Comparing minibinder variants against an ABM domain-containing protein

The starting design is a helical minibinder of 87 residues that lies across helices, a loop and a strand of its target, an ABM domain-containing protein from Actinomycetota. Every structure here is predicted, and every outcome is computed from those structures rather than measured.

Target sequence: MAKFVQIIEYTTTKEKRAEMDKLTDEWLAATEGKRTAGRAVSTSDRDKPNTYVDIIEFPSYDDAMKNNDMPETSEFAKKAGELSDGPPIFRNLDVMRTDED

Starting binder sequence: QTLLEQLVALFNSTKDEEKKRQIVQYLINLLKYYTDDLSPEDKAKVDKALAHTSLSNDEKFEILEEVLDDMGDGANEFIKKVLKYYQ

Predicted complex (target, then binder):
Amino acid sequence: MAKFVQIIEYTTTKEKRAEMDKLTDEWLAATEGKRTAGRAVSTSDRDKPNTYVDIIEFPSYDDAMKNNDMPETSEFAKKAGELSDGPPIFRNLDVMRTDED
Amino acid sequence: QTLLEQLVALFNSTKDEEKKRQIVQYLINLLKYYTDDLSPEDKAKVDKALAHTSLSNDEKFEILEEVLDDMGDGANEFIKKVLKYYQ
């Protein structure tokens, strides 16, 4: 059960967003079996043009920090930063409650 | 004027708390996730700025300024990134 969620908001062009998918595929392949990230959802904001929000679940804050300290994640973050129109905005969120249907 | 002095001037002249928060967060992300070269003491300072929800943006920036100062010329690439987007 995820106890920590990271939200990453960024702006970019449609073409560069497609390149983010390729980087994500590369990261998933490179980190298979060793990453701590769980469920991840990539979204496009319906009300803000060129605005995207990634929602990533982790078992804990400590697991998120381990995941983010991996060299493969640093490489991904550097390349993703080049595709973003500015600094991504991160929100680091402790899960208070989970309700499922 | 050094790049660090320019960054301090930018931060101190910023009135918008959300802009201050974004500057602090960008610095934390650069220092936490995009370099392996920090001393254990400096890593702990970045972690403190990241983790402590009771610290103000001004207090967090003060901690990060210490890390940037300790890095010397190694901080310049990160300071330039912040100045590019927020100046």

The binder's second helix supplies most of the interface. Its Arg21 sits near the like-charged target Arg91, Gln22 meets target Ile89, and Gln25 and Asn29 lie against target Phe90. Binder Lys32 forms a salt bridge with target Asp69, while binder Tyr33, Tyr34 and Leu50 touch target Asn68, Lys78 and Met65, respectively. Binder Tyr26, Tyr85 and Tyr86 gather around Pro87 in the target's loop.

Each variant is compared with its parent, the best design so far, and all edits are to the binder.

Problem: What do L50I and Y86H do to the strength of the complex?

Solution: They are predicted to weaken it greatly, so the starting design remains the parent. Binder Leu50 rests against target Met65, and binder Tyr86 against target Pro87. Isoleucine branches closer to the backbone and histidine has a smaller, more polar ring, so either could spoil a fit. The variant cannot be placed reliably on the target, which leaves the cause open.

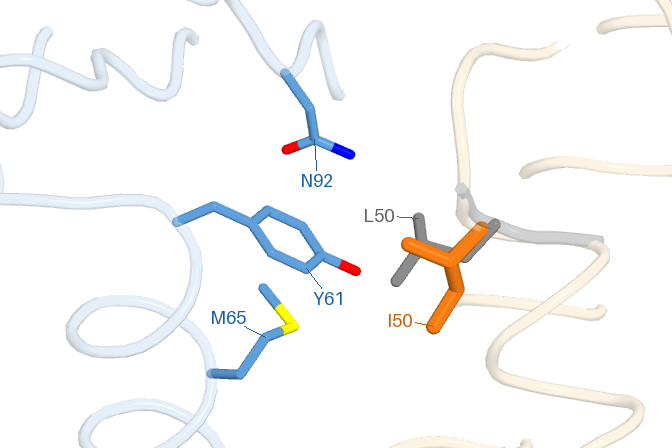
L50I, laid onto the parent's pose, with the old side chain in gray, the new one in orange and target Tyr61, Met65 and Asn92 in blue. Only one of the repeated predictions is pictured each time, with dashes for its possible hydrogen bonds; the discussion ignores those that don't recur across predictions.

Problem: If we introduce Q25Y and Y26V, should we expect the binder to improve?

Solution: No, expect a steep decline, and the parent stays. Binder Gln25 hydrogen-bonds to the backbone of target Phe90, and binder Tyr26 covers target Pro87. A bulky ring may not fit where the glutamine does, and valine offers proline less surface, but there is no dependable model of this complex to check either idea.

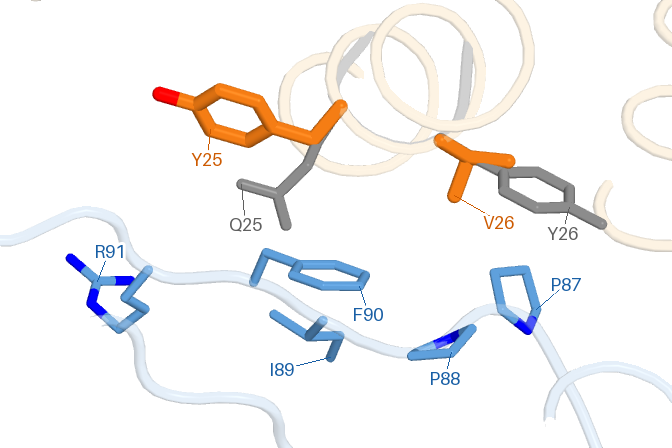
Q25Y and Y26V, laid onto the parent's pose, beside target Pro87, Pro88, Ile89, Phe90 and Arg91.

Problem: Imagine a binder that differs from the parent only by N29F. How would its affinity compare?

Solution: Its predicted affinity is far higher, and it becomes the parent. Where binder Asn29 touches only target Phe90, phenylalanine also reaches target Ala77 and Pro88. Binder Tyr26 gains contact with Pro88 as well. This nonpolar patch, where the target's helix, loop and strand come together, probably suits a large hydrophobic ring much better than a small polar amide.

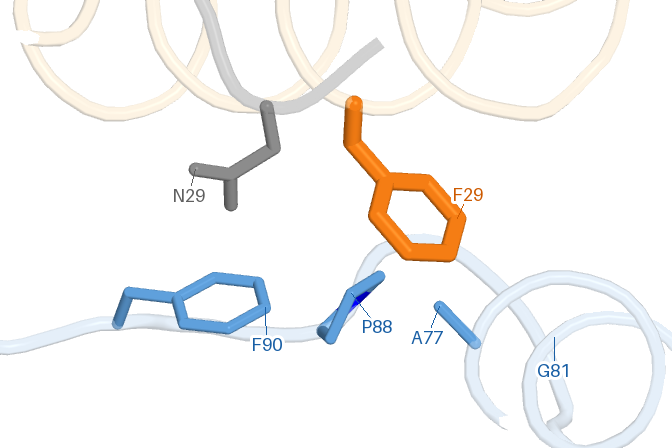
N29F among target Ala77, Gly81, Pro88 and Phe90.

Problem: What happens to the strength of the complex with Q1M and R21Y?

Solution: It is predicted to rise, and both edits are carried forward. Binder Tyr21 keeps the hydrogen bond that the parent's arginine makes to the backbone of target Phe90, and also nestles against that residue. The positive charge beside target Arg91 is gone. Binder position 1 has no lasting contact either way, so R21Y is the likelier contributor, though it is not tested alone.

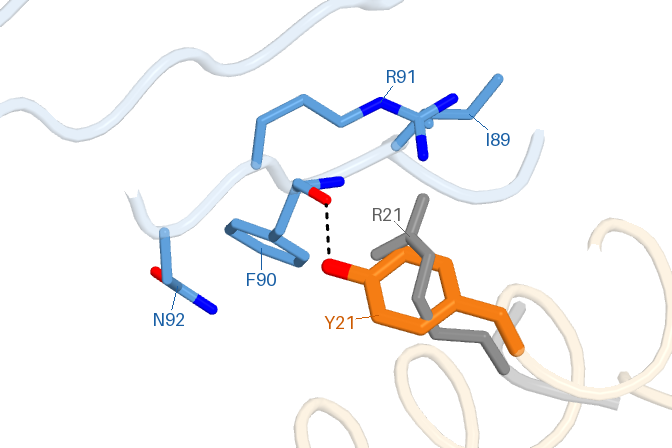
R21Y beside target Ile89, Phe90, Arg91 and Asn92.

Problem: Should we expect an improvement from Y21K and Y86F?

Solution: No, expect a large decline, and neither edit is kept. Lysine returns a positive charge to the neighbourhood of target Arg91 and gives up the ring against target Phe90. Phenylalanine removes the hydroxyl from the binder ring beside target Pro87. Repulsion is plausible, but the variant's placement is too uncertain to show which change matters.

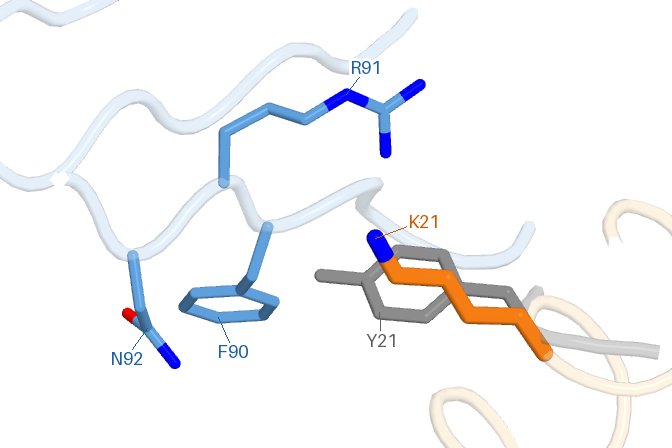
Y21K near target Phe90, Arg91 and Asn92.

Problem: Suppose only Y33L and Y34H separate a variant from the parent. How would their affinities compare?

Solution: The variant's is predicted to be lower, so the parent stands. Binder Leu33 still touches target Ser74 and picks up target Lys78, but lacks the tyrosine's hydrogen bond to the backbone of target Asn68. Binder Tyr34 bonds to the backbone of target Lys78 and Glu82, whereas His34 holds no stable contact. Both replacements may be too short to do the tyrosines' work.

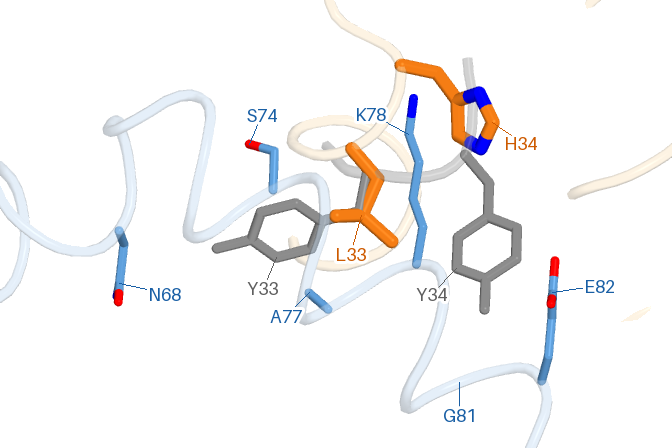
Y33L and Y34H facing target Asn68, Ser74, Ala77, Lys78, Gly81 and Glu82.

Problem: What does F29I do to the strength of the complex?

Solution: It weakens the modelled complex, so Phe29 stays. Isoleucine keeps target Pro88 and Phe90 but misses Ala77, and binder Tyr34 loses its hydrogen bonds to the target backbone. Being hydrophobic is apparently only part of the requirement here, with the reach of a flat ring mattering too.

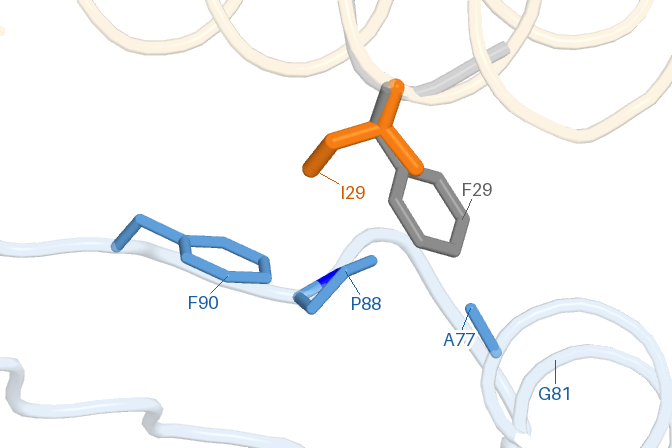
F29I among target Ala77, Gly81, Pro88 and Phe90.

Problem: If we make F29N and Y86K, should the binder improve?

Solution: No, expect it to fare far worse, and the parent is retained. The edits remove the binder's ring from the patch around target Phe90 and put a flexible, charged chain in place of the ring on target Pro87. Lost nonpolar contact is a reasonable guess, although no trustworthy bound arrangement emerges.

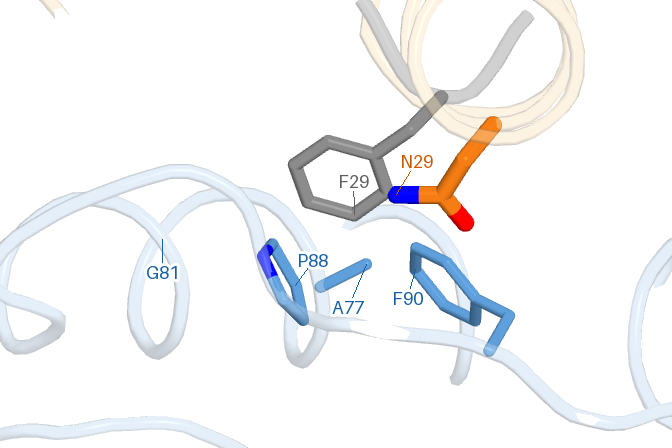
F29N near target Ala77, Gly81, Pro88 and Phe90.

Problem: Picture the parent with T2S as its only change. How would affinity compare?

Solution: Predicted affinity is roughly unchanged, and the edit is not adopted. Binder position 2 lies in a loop at the start of the chain, where neither threonine nor serine consistently touches the target.

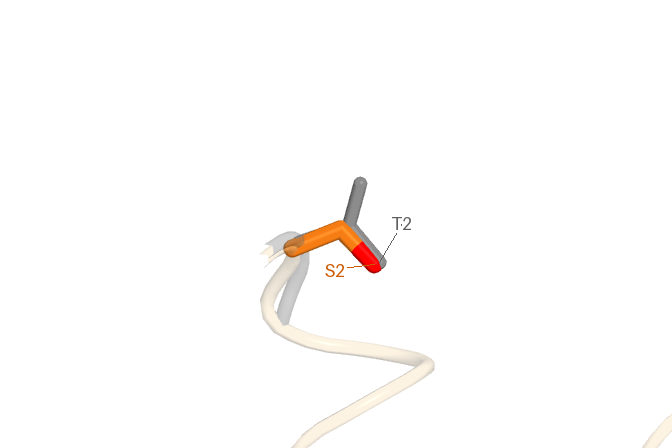
T2S, with no target residue close enough to be drawn.

Problem: How do Y34S and Y85V affect the strength of the complex?

Solution: They are predicted to weaken it, so both tyrosines stay. Binder Ser34 loses the tyrosine's hold on target Lys78 and Glu82. In the binder's fifth helix, Tyr85 lies along target Asp85, Gly86 and Pro87 and hydrogen-bonds to the Asp85 backbone, while valine reaches only Pro87. Either shortening could account for the decline.

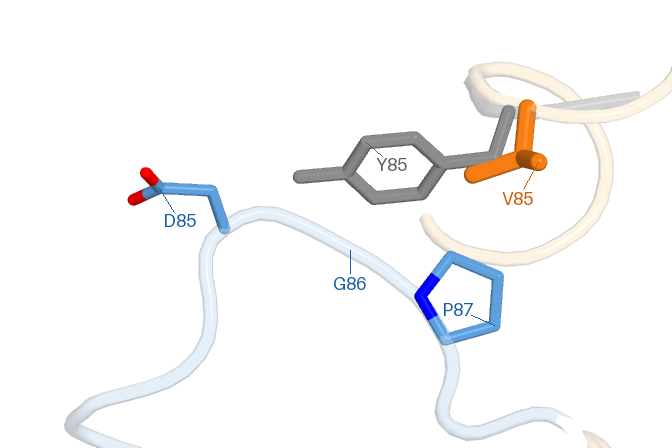
Y85V beside target Asp85, Gly86 and Pro87.

Problem: Would F29Y be expected to improve the binder?

Solution: No, expect no meaningful change, and the parent keeps Phe29. Tyrosine preserves contact with target Pro88 and Phe90 and adds a hydrogen bond to the backbone of target Ala77. Meanwhile binder Tyr34 loses its bond to target Glu82, so gain and loss may cancel.

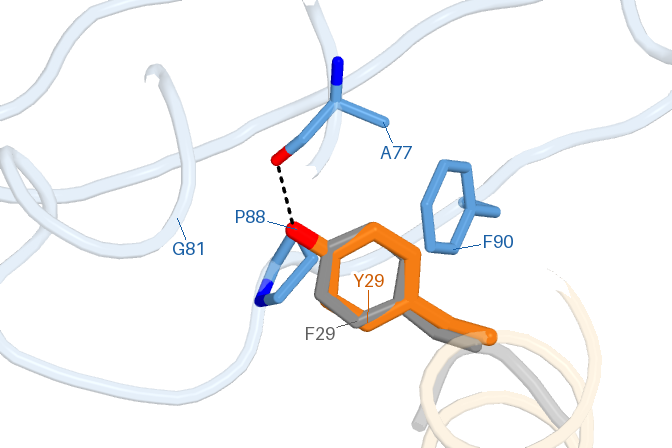
F29Y among target Ala77, Gly81, Pro88 and Phe90.

Problem: Imagine a variant that differs only by L50F and A51K. Where would its affinity stand?

Solution: It is predicted to be higher, and this variant becomes the parent. In the binder's third helix, Phe50 keeps leucine's contact with target Met65 and extends to Asn68. Binder Ala51 only grazes target Tyr61, but Lys51 makes a backbone hydrogen bond with it, lies along Met65 and forms a salt bridge with target Asp69.

The neighbours adjust. Binder Lys32 gives up its own bridge to Asp69, and binder Tyr33 its bond to the Asn68 backbone, as both form new hydrogen bonds with Asn68. Binder Thr53 reaches target Tyr61, while binder Phe29 leaves target Ala77. Fuller coverage of this target helix probably explains the gain, which belongs to the two edits together.

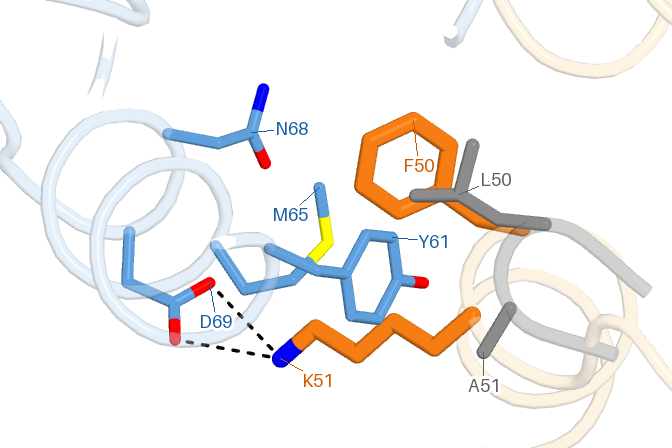
L50F and A51K facing target Tyr61, Met65, Asn68 and Asp69.

Problem: What do Y21S and Y34G do to the strength of the complex?

Solution: They are predicted to weaken it severely, and neither is kept. Binder Ser21 lets go of target Phe90, and binder Gly34 of target Lys78 and Glu82. Binder Gln25 steps in to bond with the Phe90 backbone, but this seems a poor substitute for aromatic anchors on both the strand and the helix.

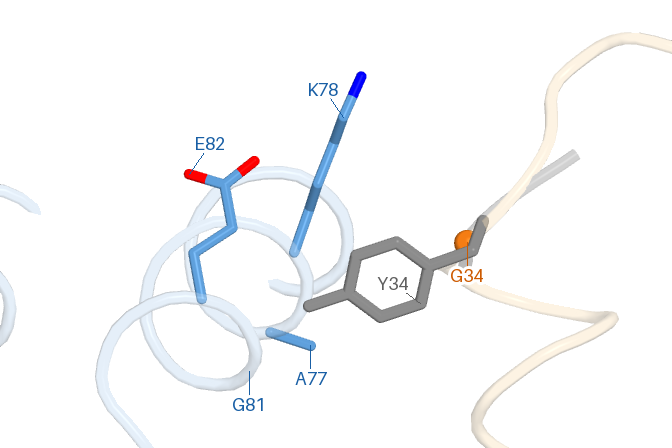
Y34G near target Ala77, Lys78, Gly81 and Glu82.

Problem: If we introduce Y34N alone, should we expect a gain?

Solution: No, expect a decline, so Tyr34 stays. Asparagine merely brushes target Lys78 and makes neither of the tyrosine's hydrogen bonds to the target backbone. Nearby, binder Lys32 and Tyr33 revert to their earlier bonding. This single edit shows that position 34 matters in the predictions, probably because a long, rigid ring both covers the helix and carries a hydroxyl to its backbone.

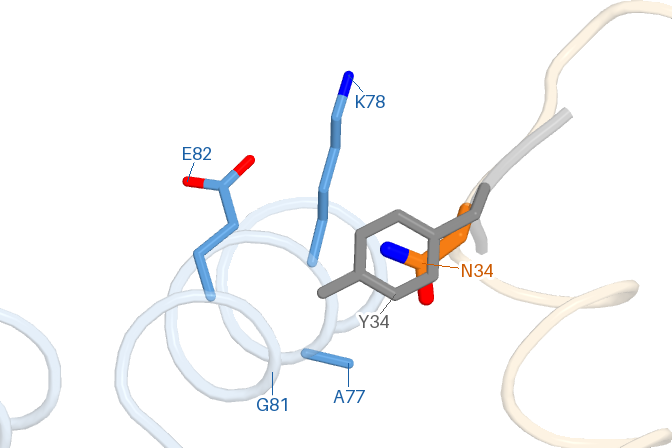
Y34N near target Ala77, Lys78, Gly81 and Glu82.

Problem: Consider the parent with just Y21W and Y34H. How would its affinity compare?

Solution: Its computed affinity is far lower, and the parent is unchanged. Binder Trp21 spreads over target Ile89, Phe90 and Arg91, and binder His34 touches target Lys78 and Gly81. Neither reproduces its tyrosine's hydrogen bonding to the target backbone, which suggests that aromatic contact alone falls short at one or both sites.

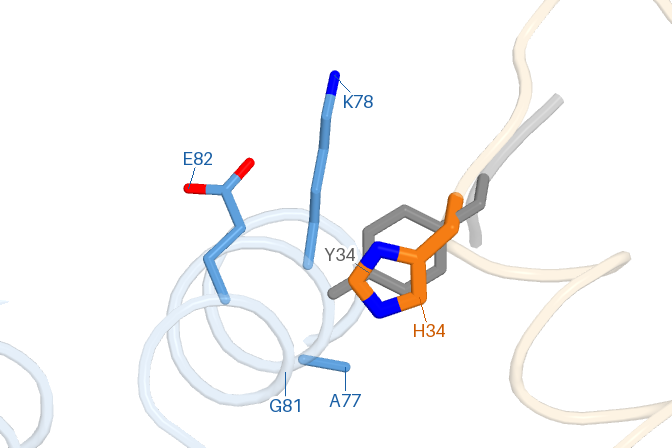
Y34H near target Ala77, Lys78, Gly81 and Glu82.

Problem: What becomes of the complex's strength with F50G and Y85L?

Solution: It is predicted to fall sharply, so both edits are set aside. Binder Gly50 has no side chain to cover target Met65 and Asn68, and only skims Tyr61. Binder Leu85 retains target Pro87 but loses Gly86. Reduced contact is the likely cause, and glycine may also loosen the binder's helix.

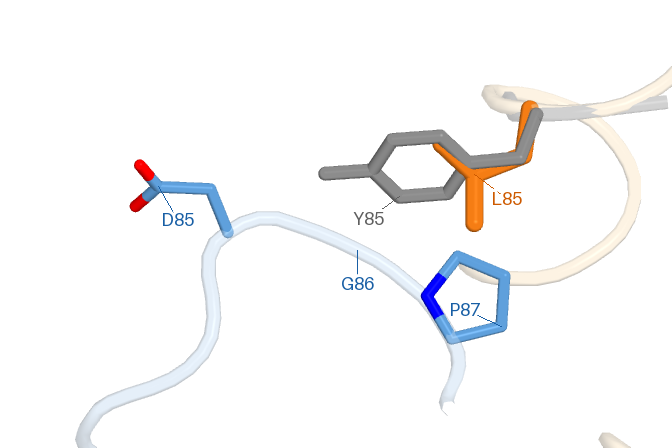
Y85L beside target Asp85, Gly86 and Pro87.

Problem: Should the binder improve with Y26A and Y86R?

Solution: No, expect a large decline, and the parent stays. Binder Ala26 keeps target Pro87 but loses Pro88. Binder Arg86 trades ring contact with Pro87 for a hydrogen bond to its backbone and contact with target Ile89, while the ring of binder Tyr21 shifts from target Phe90 to Arg91. Prolines pair well with aromatic faces, and the new contacts apparently do not replace that fit.

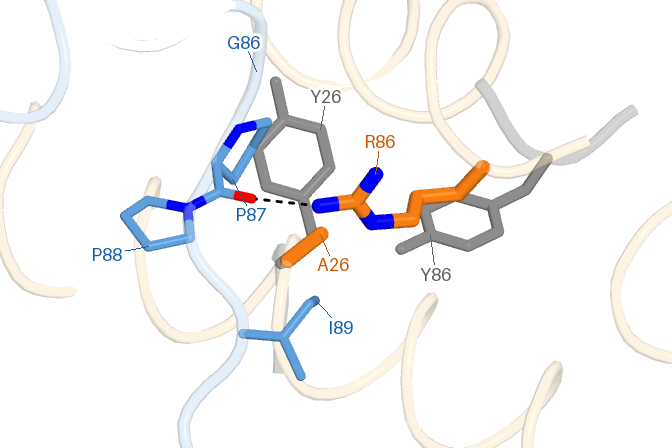
Y26A and Y86R beside target Gly86, Pro87, Pro88 and Ile89.

The best design overall carries Q1M, R21Y, N29F, L50F and A51K. It ranks far above the starting design, and its interface is predicted with confidence.

Final binder sequence: MTLLEQLVALFNSTKDEEKKYQIVQYLIFLLKYYTDDLSPEDKAKVDKAFKHTSLSNDEKFEILEEVLDDMGDGANEFIKKVLKYYQ

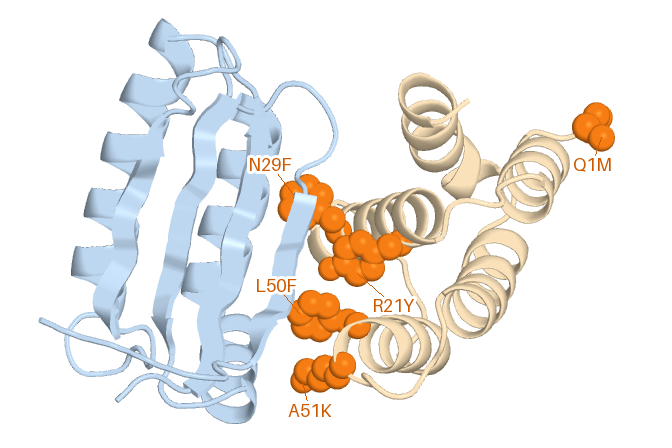
The whole final complex, with the target in pale blue, the binder in pale orange and the side chains that differ from the start as orange spheres.

Against this target, the predictions favor a binder with a broad aromatic face. The clearest evidence concerns binder positions 29 and 34, each edited alone. Position 29 does best with phenylalanine or tyrosine over target Pro88 and Phe90, less well with isoleucine and far worse with asparagine. Position 34 favors a tyrosine that lies against target Lys78 and Glu82 and hydrogen-bonds to their backbone.

The remaining preferences come from paired edits and are less certain. They favor binder Tyr21 at target Phe90, binder Tyr33 between target Asn68 and Ser74, and binder Tyr26, Tyr85 and Tyr86 around target Pro87. Along the target helix bearing Met65 and Asp69, they favor a large hydrophobic residue at binder position 50 with a lysine at 51. They argue against a positive charge at binder position 21, close to target Arg91, and against trading interface rings for small or flexible side chains. Where a tyrosine bonds to the target's backbone, even another aromatic residue may not serve.